# Editing a nanobody against ribosomal protein uS9

A surface that mixes hydrophobic side chains with amides and charges poses a double problem: a binder must cover the greasy groups while replacing the hydrogen bonds that polar groups lose with water. Small ribosomal subunit protein uS9 of Aliarcobacter butzleri presents such a surface.

Target sequence: MAKVYATGRRKTSIAKVWLESGNGQLTINGQTLDAWLGGHESIKKRVMQPLNVAKQETSVNIIVKTLGGGYSAQADAARHGISRALVAFDEQFRTILKPYGLLTRDSRSVERKKFGKKKARKSSQFSKR

Starting nanobody (VHH): QVQLVESGGGLVQPGGSLRLSCAASGFEPLGGLLIRQGWFRQAPGQGLEAVAAISVSGRRTYYADSVKGRFTISRDNSKNTLYLQMNSLRAEDTAVYYCAASTRLGGFDASSFQYWGQGTLVTVSS

Backbone model:
Amino acid sequence: MAKVYATGRRKTSIAKVWLESGNGQLTINGQTLDAWLGGHESIKKRVMQPLNVAKQETSVNIIVKTLGGGYSAQADAARHGISRALVAFDEQFRTILKPYGLLTRDSRSVERKKFGKKKARKSSQFSKR
Amino acid sequence: QVQLVESGGGLVQPGGSLRLSCAASGFEPLGGLLIRQGWFRQAPGQGLEAVAAISVSGRRTYYADSVKGRFTISRDNSKNTLYLQMNSLRAEDTAVYYCAASTRLGGFDASSFQYWGQGTLVTVSS
Repeated sequence: MAKVYATGRRKTSIAKVWLESGNGQLTINGQTLDAWLGGHESIKKRVMQPLNVAKQETSVNIIVKTLGGGYSAQADAARHGISRALVAFDEQFRTILKPYGLLTRDSRSVERKKFGKKKARKSSQFSKR
Repeated sequence: QVQLVESGGGLVQPGGSLRLSCAASGFEPLGGLLIRQGWFRQAPGQGLEAVAAISVSGRRTYYADSVKGRFTISRDNSKNTLYLQMNSLRAEDTAVYYCAASTRLGGFDASSFQYWGQGTLVTVSS
């Protein structure tokens, strides 16, 4: 079974991702996802999102190596890299993942925009064009 | 309802050819795309053997060493139909051939496929 490689990025963080068919094992920097995250469920959900959306949680093995930034940026980089690795493995995943914004380099870096509500934090909390 | 229906089996002389077909239906309502399909076979008194597999995109194929160069797996995506072209048939190719499918990535062993057809018999004999 072929192994595919892709990268993901978020700010200064980069994730190198190797993906192959498997039984659902995922490691980041040599650790299981649970060990890497220290119990932060919201960060776990972000890393797993492309697999959940594609329904491939138990069918692939993934090795991730992250560099730069904090855990949150690294998780976003990993999410992006896993999404691109799925597409590299089979192009059909593009149609599944693209509507969720998972294939863009910066899935959500649009800050508070100026046409929305006047909240303290300004960004595309709302889906704007 | 997920359905896989094989056809095209029969009796053929050694050296002959057959083309098996497998029509697939019912996968889109499951919230996922059909990702890969394969052909498996079981000879009398033997276990189930992987023959060939293909991703629905067509980019990835697998063939057992015993069939490389003689068998070709393919799909017609407009008909959602899987084919196995079997050329240069030999007596040892005699088996019930099963179509299998999965909505997940995986290897090419039988345990990685979740949906199965009923089988079609291929007999290679003088």

All structures and binding outcomes here are computed, not measured. Numbering is sequential along each chain, without an antibody scheme. Residues belong to the nanobody unless marked as the target's, and the parent is the best design so far.

## L33Y

L33 lies in CDR1, the first binding loop; its contacts are unknown because the starting nanobody cannot be placed reliably. Given L33Y, the mutant is expected to surpass the parent in binding, and is kept. Y33 rests against target I96, so the broad ring may help settle the loop on that helix.

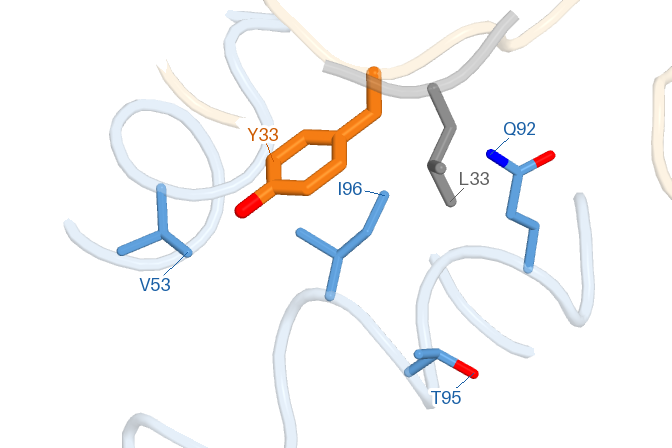
L33Y near target Q92, T95 and I96, with the old side chain gray, the new one orange and target residues blue. Only one of the repeated predictions is pictured each time, with dashes for its possible hydrogen bonds; a bond that most other predictions lack is treated as absent in the text.

## G31W and R60W

G31 in CDR1 grazes target K55, while R60 in CDR2 lies against target M1. For this mutant, predicted affinity stays about level, and the parent remains. W31 only brushes target Q92, while W60 meets target A2 and F89 and hydrogen-bonds to the latter's backbone. The added contacts bring no evident benefit.

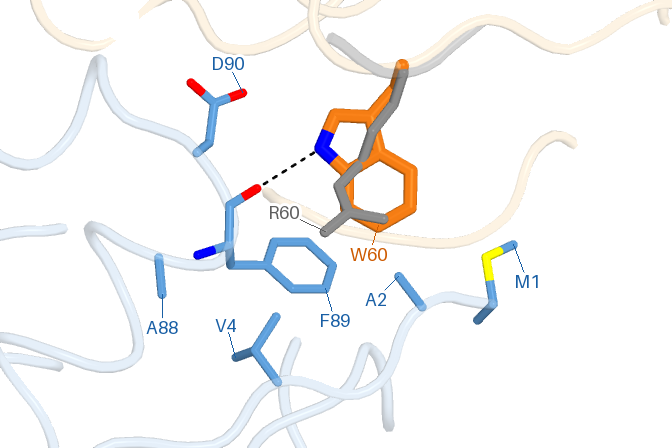
R60W beside target M1, A2 and F89.

## V56Y, L105I and F108Y

V56 in CDR2 contacts target Q92. In CDR3, L105 nestles among target V60, F89 and F93, its backbone bonded to target Q56, and F108 skims target M1. Modelled affinity after these edits stands far above the parent's, and all three carry forward.

The nanobody shifts. Y56 still contacts target Q92, I105 keeps the leucine's partners and adds target S21, and Y108 has no stable contact. Better packing is plausible, but this mutant alone cannot assign credit.

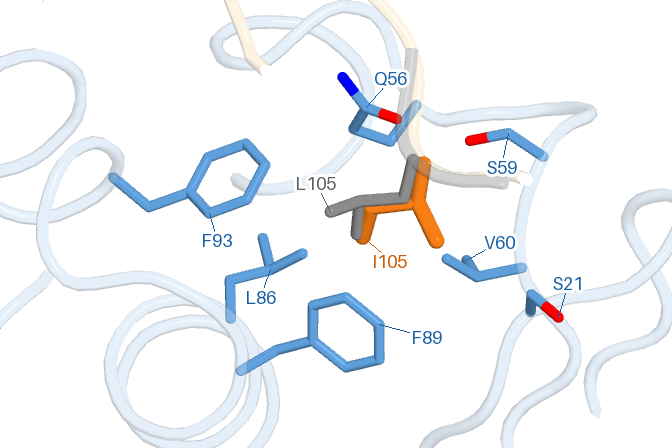
L105I among target S21, V60, F89 and F93, with the old binder laid onto the new pose.

## Y56I

Y56 leans on target Q92. With isoleucine there, the mutant is expected to fall short of the parent, and is dropped. I56 still reaches that glutamine in a shifted pose, suggesting that a flat ring suits the amide better than a branched hydrocarbon does.

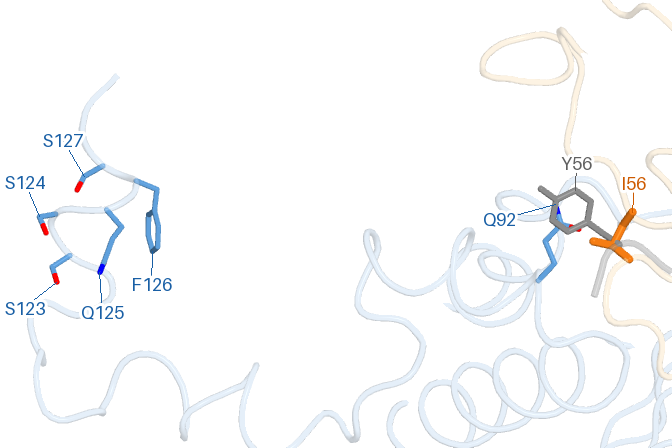
Y56I with target Q92 and S123 through S127.

## Q37Y, I54E and Y56N

Q37 in CDR1 and I54 in CDR2 have no lasting partners, whereas Y56 contacts target Q92. Predicted affinity falls steeply for this mutant, so the parent stays. The pose moves, Y37 and E54 remain unengaged, and N56 hydrogen-bonds to target Q92. Losing the ring may outweigh that bond, or the other edits may disturb the loops.

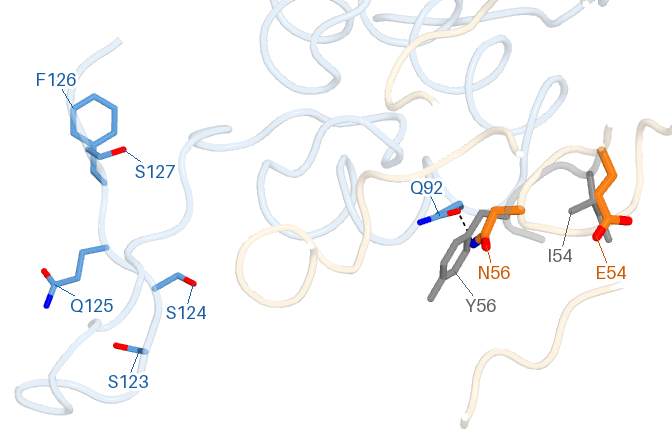
Y56N and I54E with target Q92 and S123 through S127.

## L34I

L34 in CDR1 hydrogen-bonds through its backbone to target Q92. Computed affinity after L34I stands above the parent's, and the edit is retained. The bond persists, the pose adjusts, and E28 gains a hydrogen bond to the same glutamine. Branching nearer the backbone probably helps indirectly, by shaping the loop.

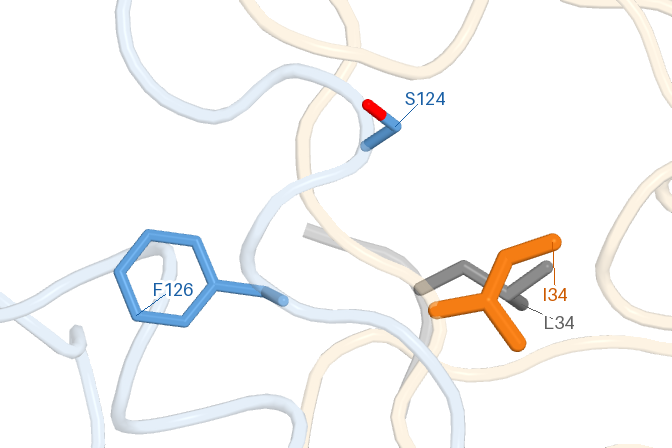
L34I with target S124 and F126.

## S55T

S55 in CDR2 has only glancing contact with target D90. Given S55T, the mutant is expected to bind more tightly, and becomes the parent. T55 hydrogen-bonds to target D90 and presses against target F89. Threonine seems suited to this boundary, offering a hydroxyl to the carboxylate and a methyl to the ring.

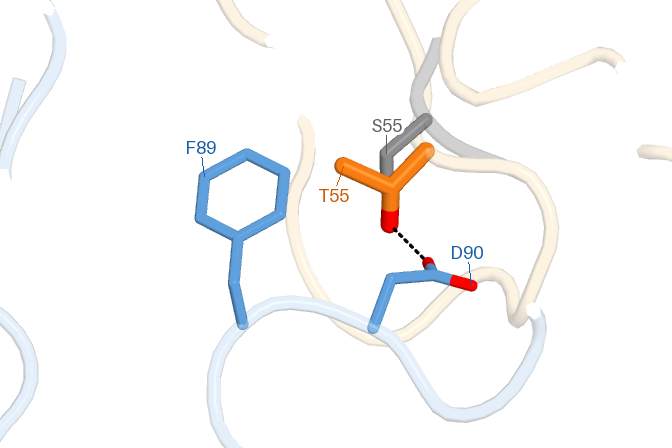
S55T beside target F89 and D90.

## G107T

G107 in CDR3 brushes target M1 and S21. For the G107T mutant, predicted affinity rises slightly, and the edit is kept. T107 merely grazes target S21, so contacts do not explain the small gain.

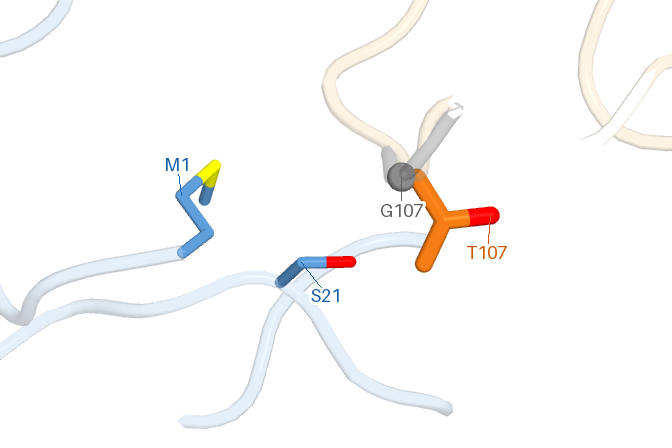
G107T near target M1 and S21.

## R60F

R60 now lies against target F89 and hydrogen-bonds to its backbone. Modelled affinity after R60F stands below the parent's, so arginine stays. F60 touches target A2, V4 and F89 but cannot donate that bond, and R104 loses target S59. These losses may offset the new packing, including gains by neighboring CDR2 residues.

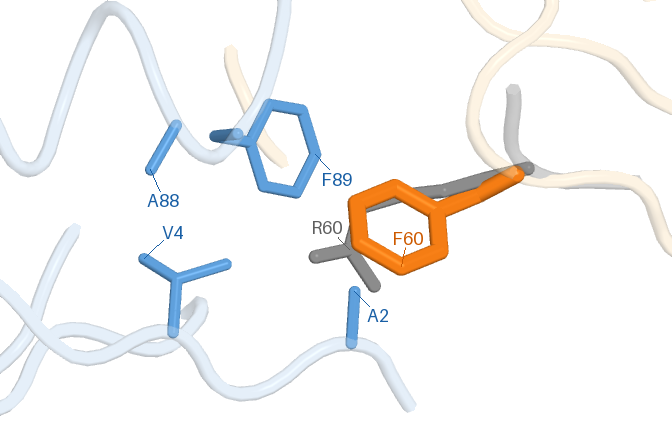
R60F with target A2, V4 and F89.

## R36M and D109S

Neither R36 in CDR1 nor D109 in CDR3 consistently touches the target. With both edits, the mutant is expected to outdo the parent in binding, and replaces it. M36 just reaches target F89, while S109 remains unengaged. Removing charges near the interface may ease burial, but neither edit is tested alone.

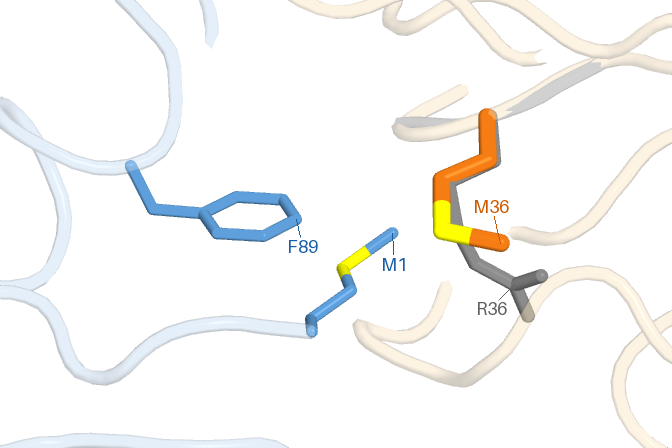
R36M near target M1 and F89.

## M36Q and R60Y

M36 skims target F89, and R60 both contacts that residue and bonds to its backbone. For this mutant, computed affinity falls, and both edits are discarded. Q36 has no stable partner, Y60 meets target A2 and F89 without the bond, and I35 loses target F89 and Q92. Either edit could be responsible.

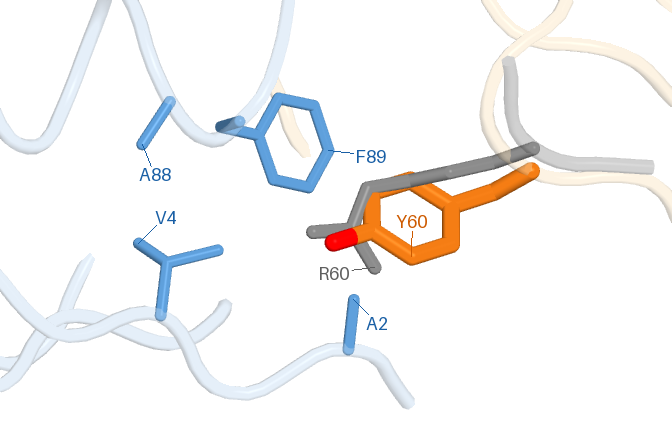
R60Y with target A2, V4 and F89.

## R60F in the M36 and S109 background

R60 still holds target F89 through packing and a bond to its backbone. Predicted affinity after R60F stands about level with that of the parent, which is retained. F60 again meets target A2, V4 and F89. I35 loses contacts, but M36 and T55 gain target M1, perhaps compensating. An edit's cost can evidently depend on its surroundings.

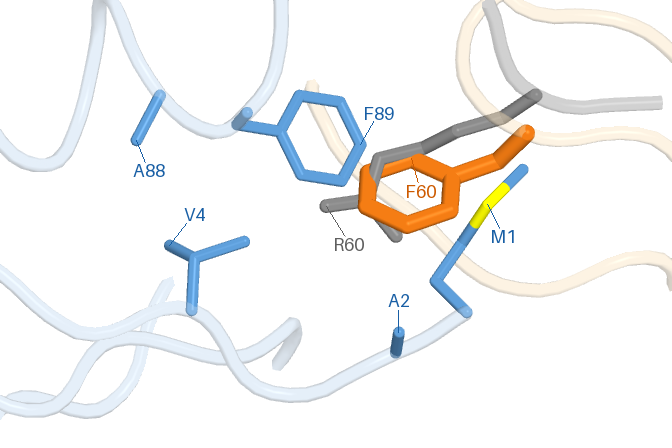
R60F with target M1, A2, V4 and F89.

## Y56G, T107D and Q114D

Y56 rests on target Q92 and bonds through its backbone to target D90. In CDR3, T107 grazes target S21 and Q114 has no steady partner. Given these edits, the mutant is expected to bind less well than the parent, and is set aside.

G56 and D107 make only faint contacts, and D114 none that lasts. R59 gains a salt bridge to target E91, but Y33 and I35 lose target Q92, and T55 loses its bond to target D90. Glycine may loosen CDR2, although the added charges could also contribute.

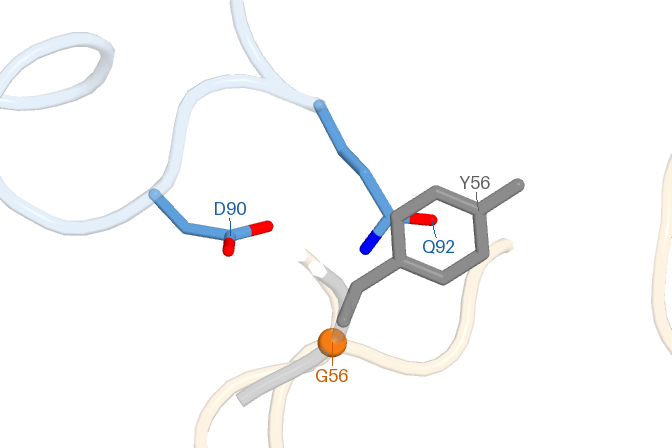
Y56G beside target D90 and Q92.

## Y56L

The parent's Y56 spans target D90 and Q92. For the leucine mutant, predicted affinity falls sharply, and tyrosine stays. L56 still touches target Q92 but loses the backbone bond to target D90. CDR1 also rearranges, with Y33 and I34 both releasing target Q92, so the ring may help position the adjacent loop.

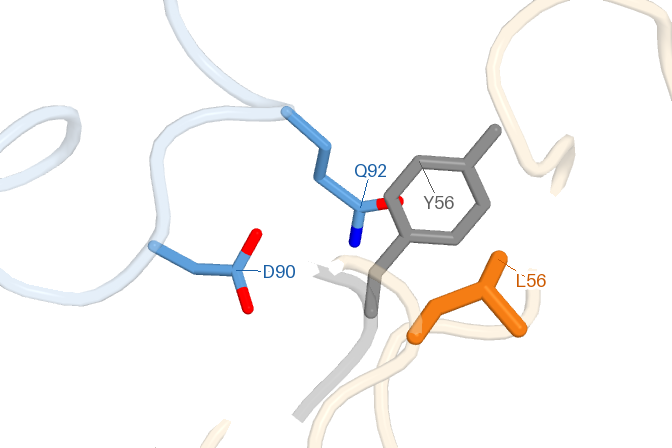
Y56L beside target D90 and Q92.

## Y56V

This edit restores the starting valine where Y56 meets target D90 and Q92. Modelled affinity stands far below the parent's, and the reversion is rejected. V56 keeps both contacts, yet Y33, I34 and I35 all lose target Q92. This isolates the value of tyrosine in this parent, which probably lies in organizing the contacts around that glutamine.

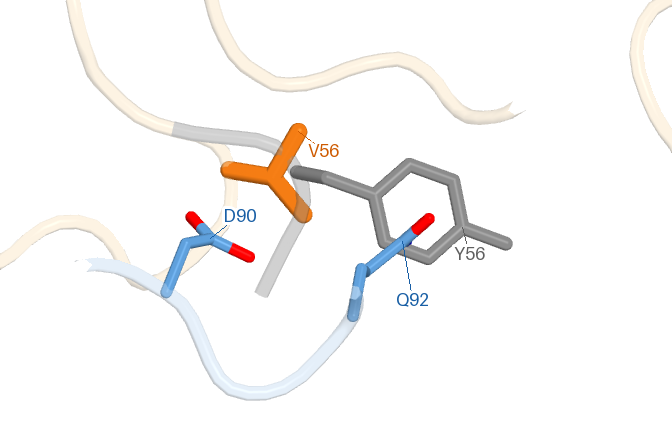
Y56V beside target D90 and Q92.

## The resulting design and what the target favors

The best design carries L33Y, L34I, R36M, S55T, V56Y, L105I, G107T, F108Y and D109S. It is predicted to bind far better than the start, with a confidently modelled interface.

Final sequence: QVQLVESGGGLVQPGGSLRLSCAASGFEPLGGYIIMQGWFRQAPGQGLEAVAAITYSGRRTYYADSVKGRFTISRDNSKNTLYLQMNSLRAEDTAVYYCAASTRIGTYSASSFQYWGQGTLVTVSS

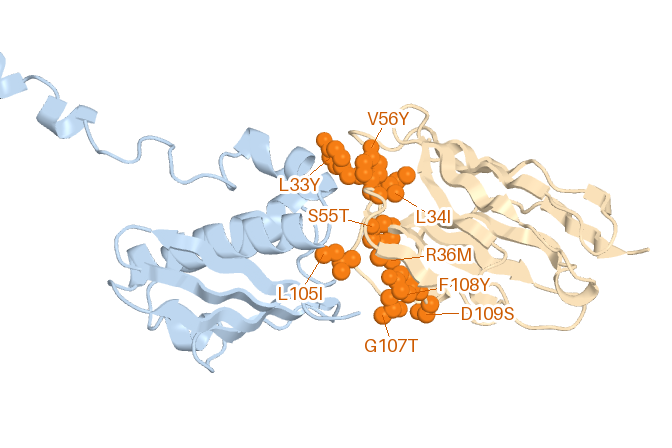
The final complex, with the target pale blue, the binder pale orange and side chains that differ from the start as orange spheres.

The predictions favor hydrophobic cover for target F89 and F93, supplied by I35 and I105, with polar anchors alongside. T55, S57 and the Y56 backbone hydrogen-bond to target D90, while the T103 and I105 backbones hold target Q56. Y33, I34, I35 and Y56 gather around target Q92.

The preferred side chains are tyrosine at 33 and 56, isoleucine at 34 and threonine at 55. Arginine suits position 60, where aromatic mutants at best match the parent. Above all, the predictions argue against small or aliphatic residues at 56, and against gaining peripheral contacts at the expense of those around target Q92.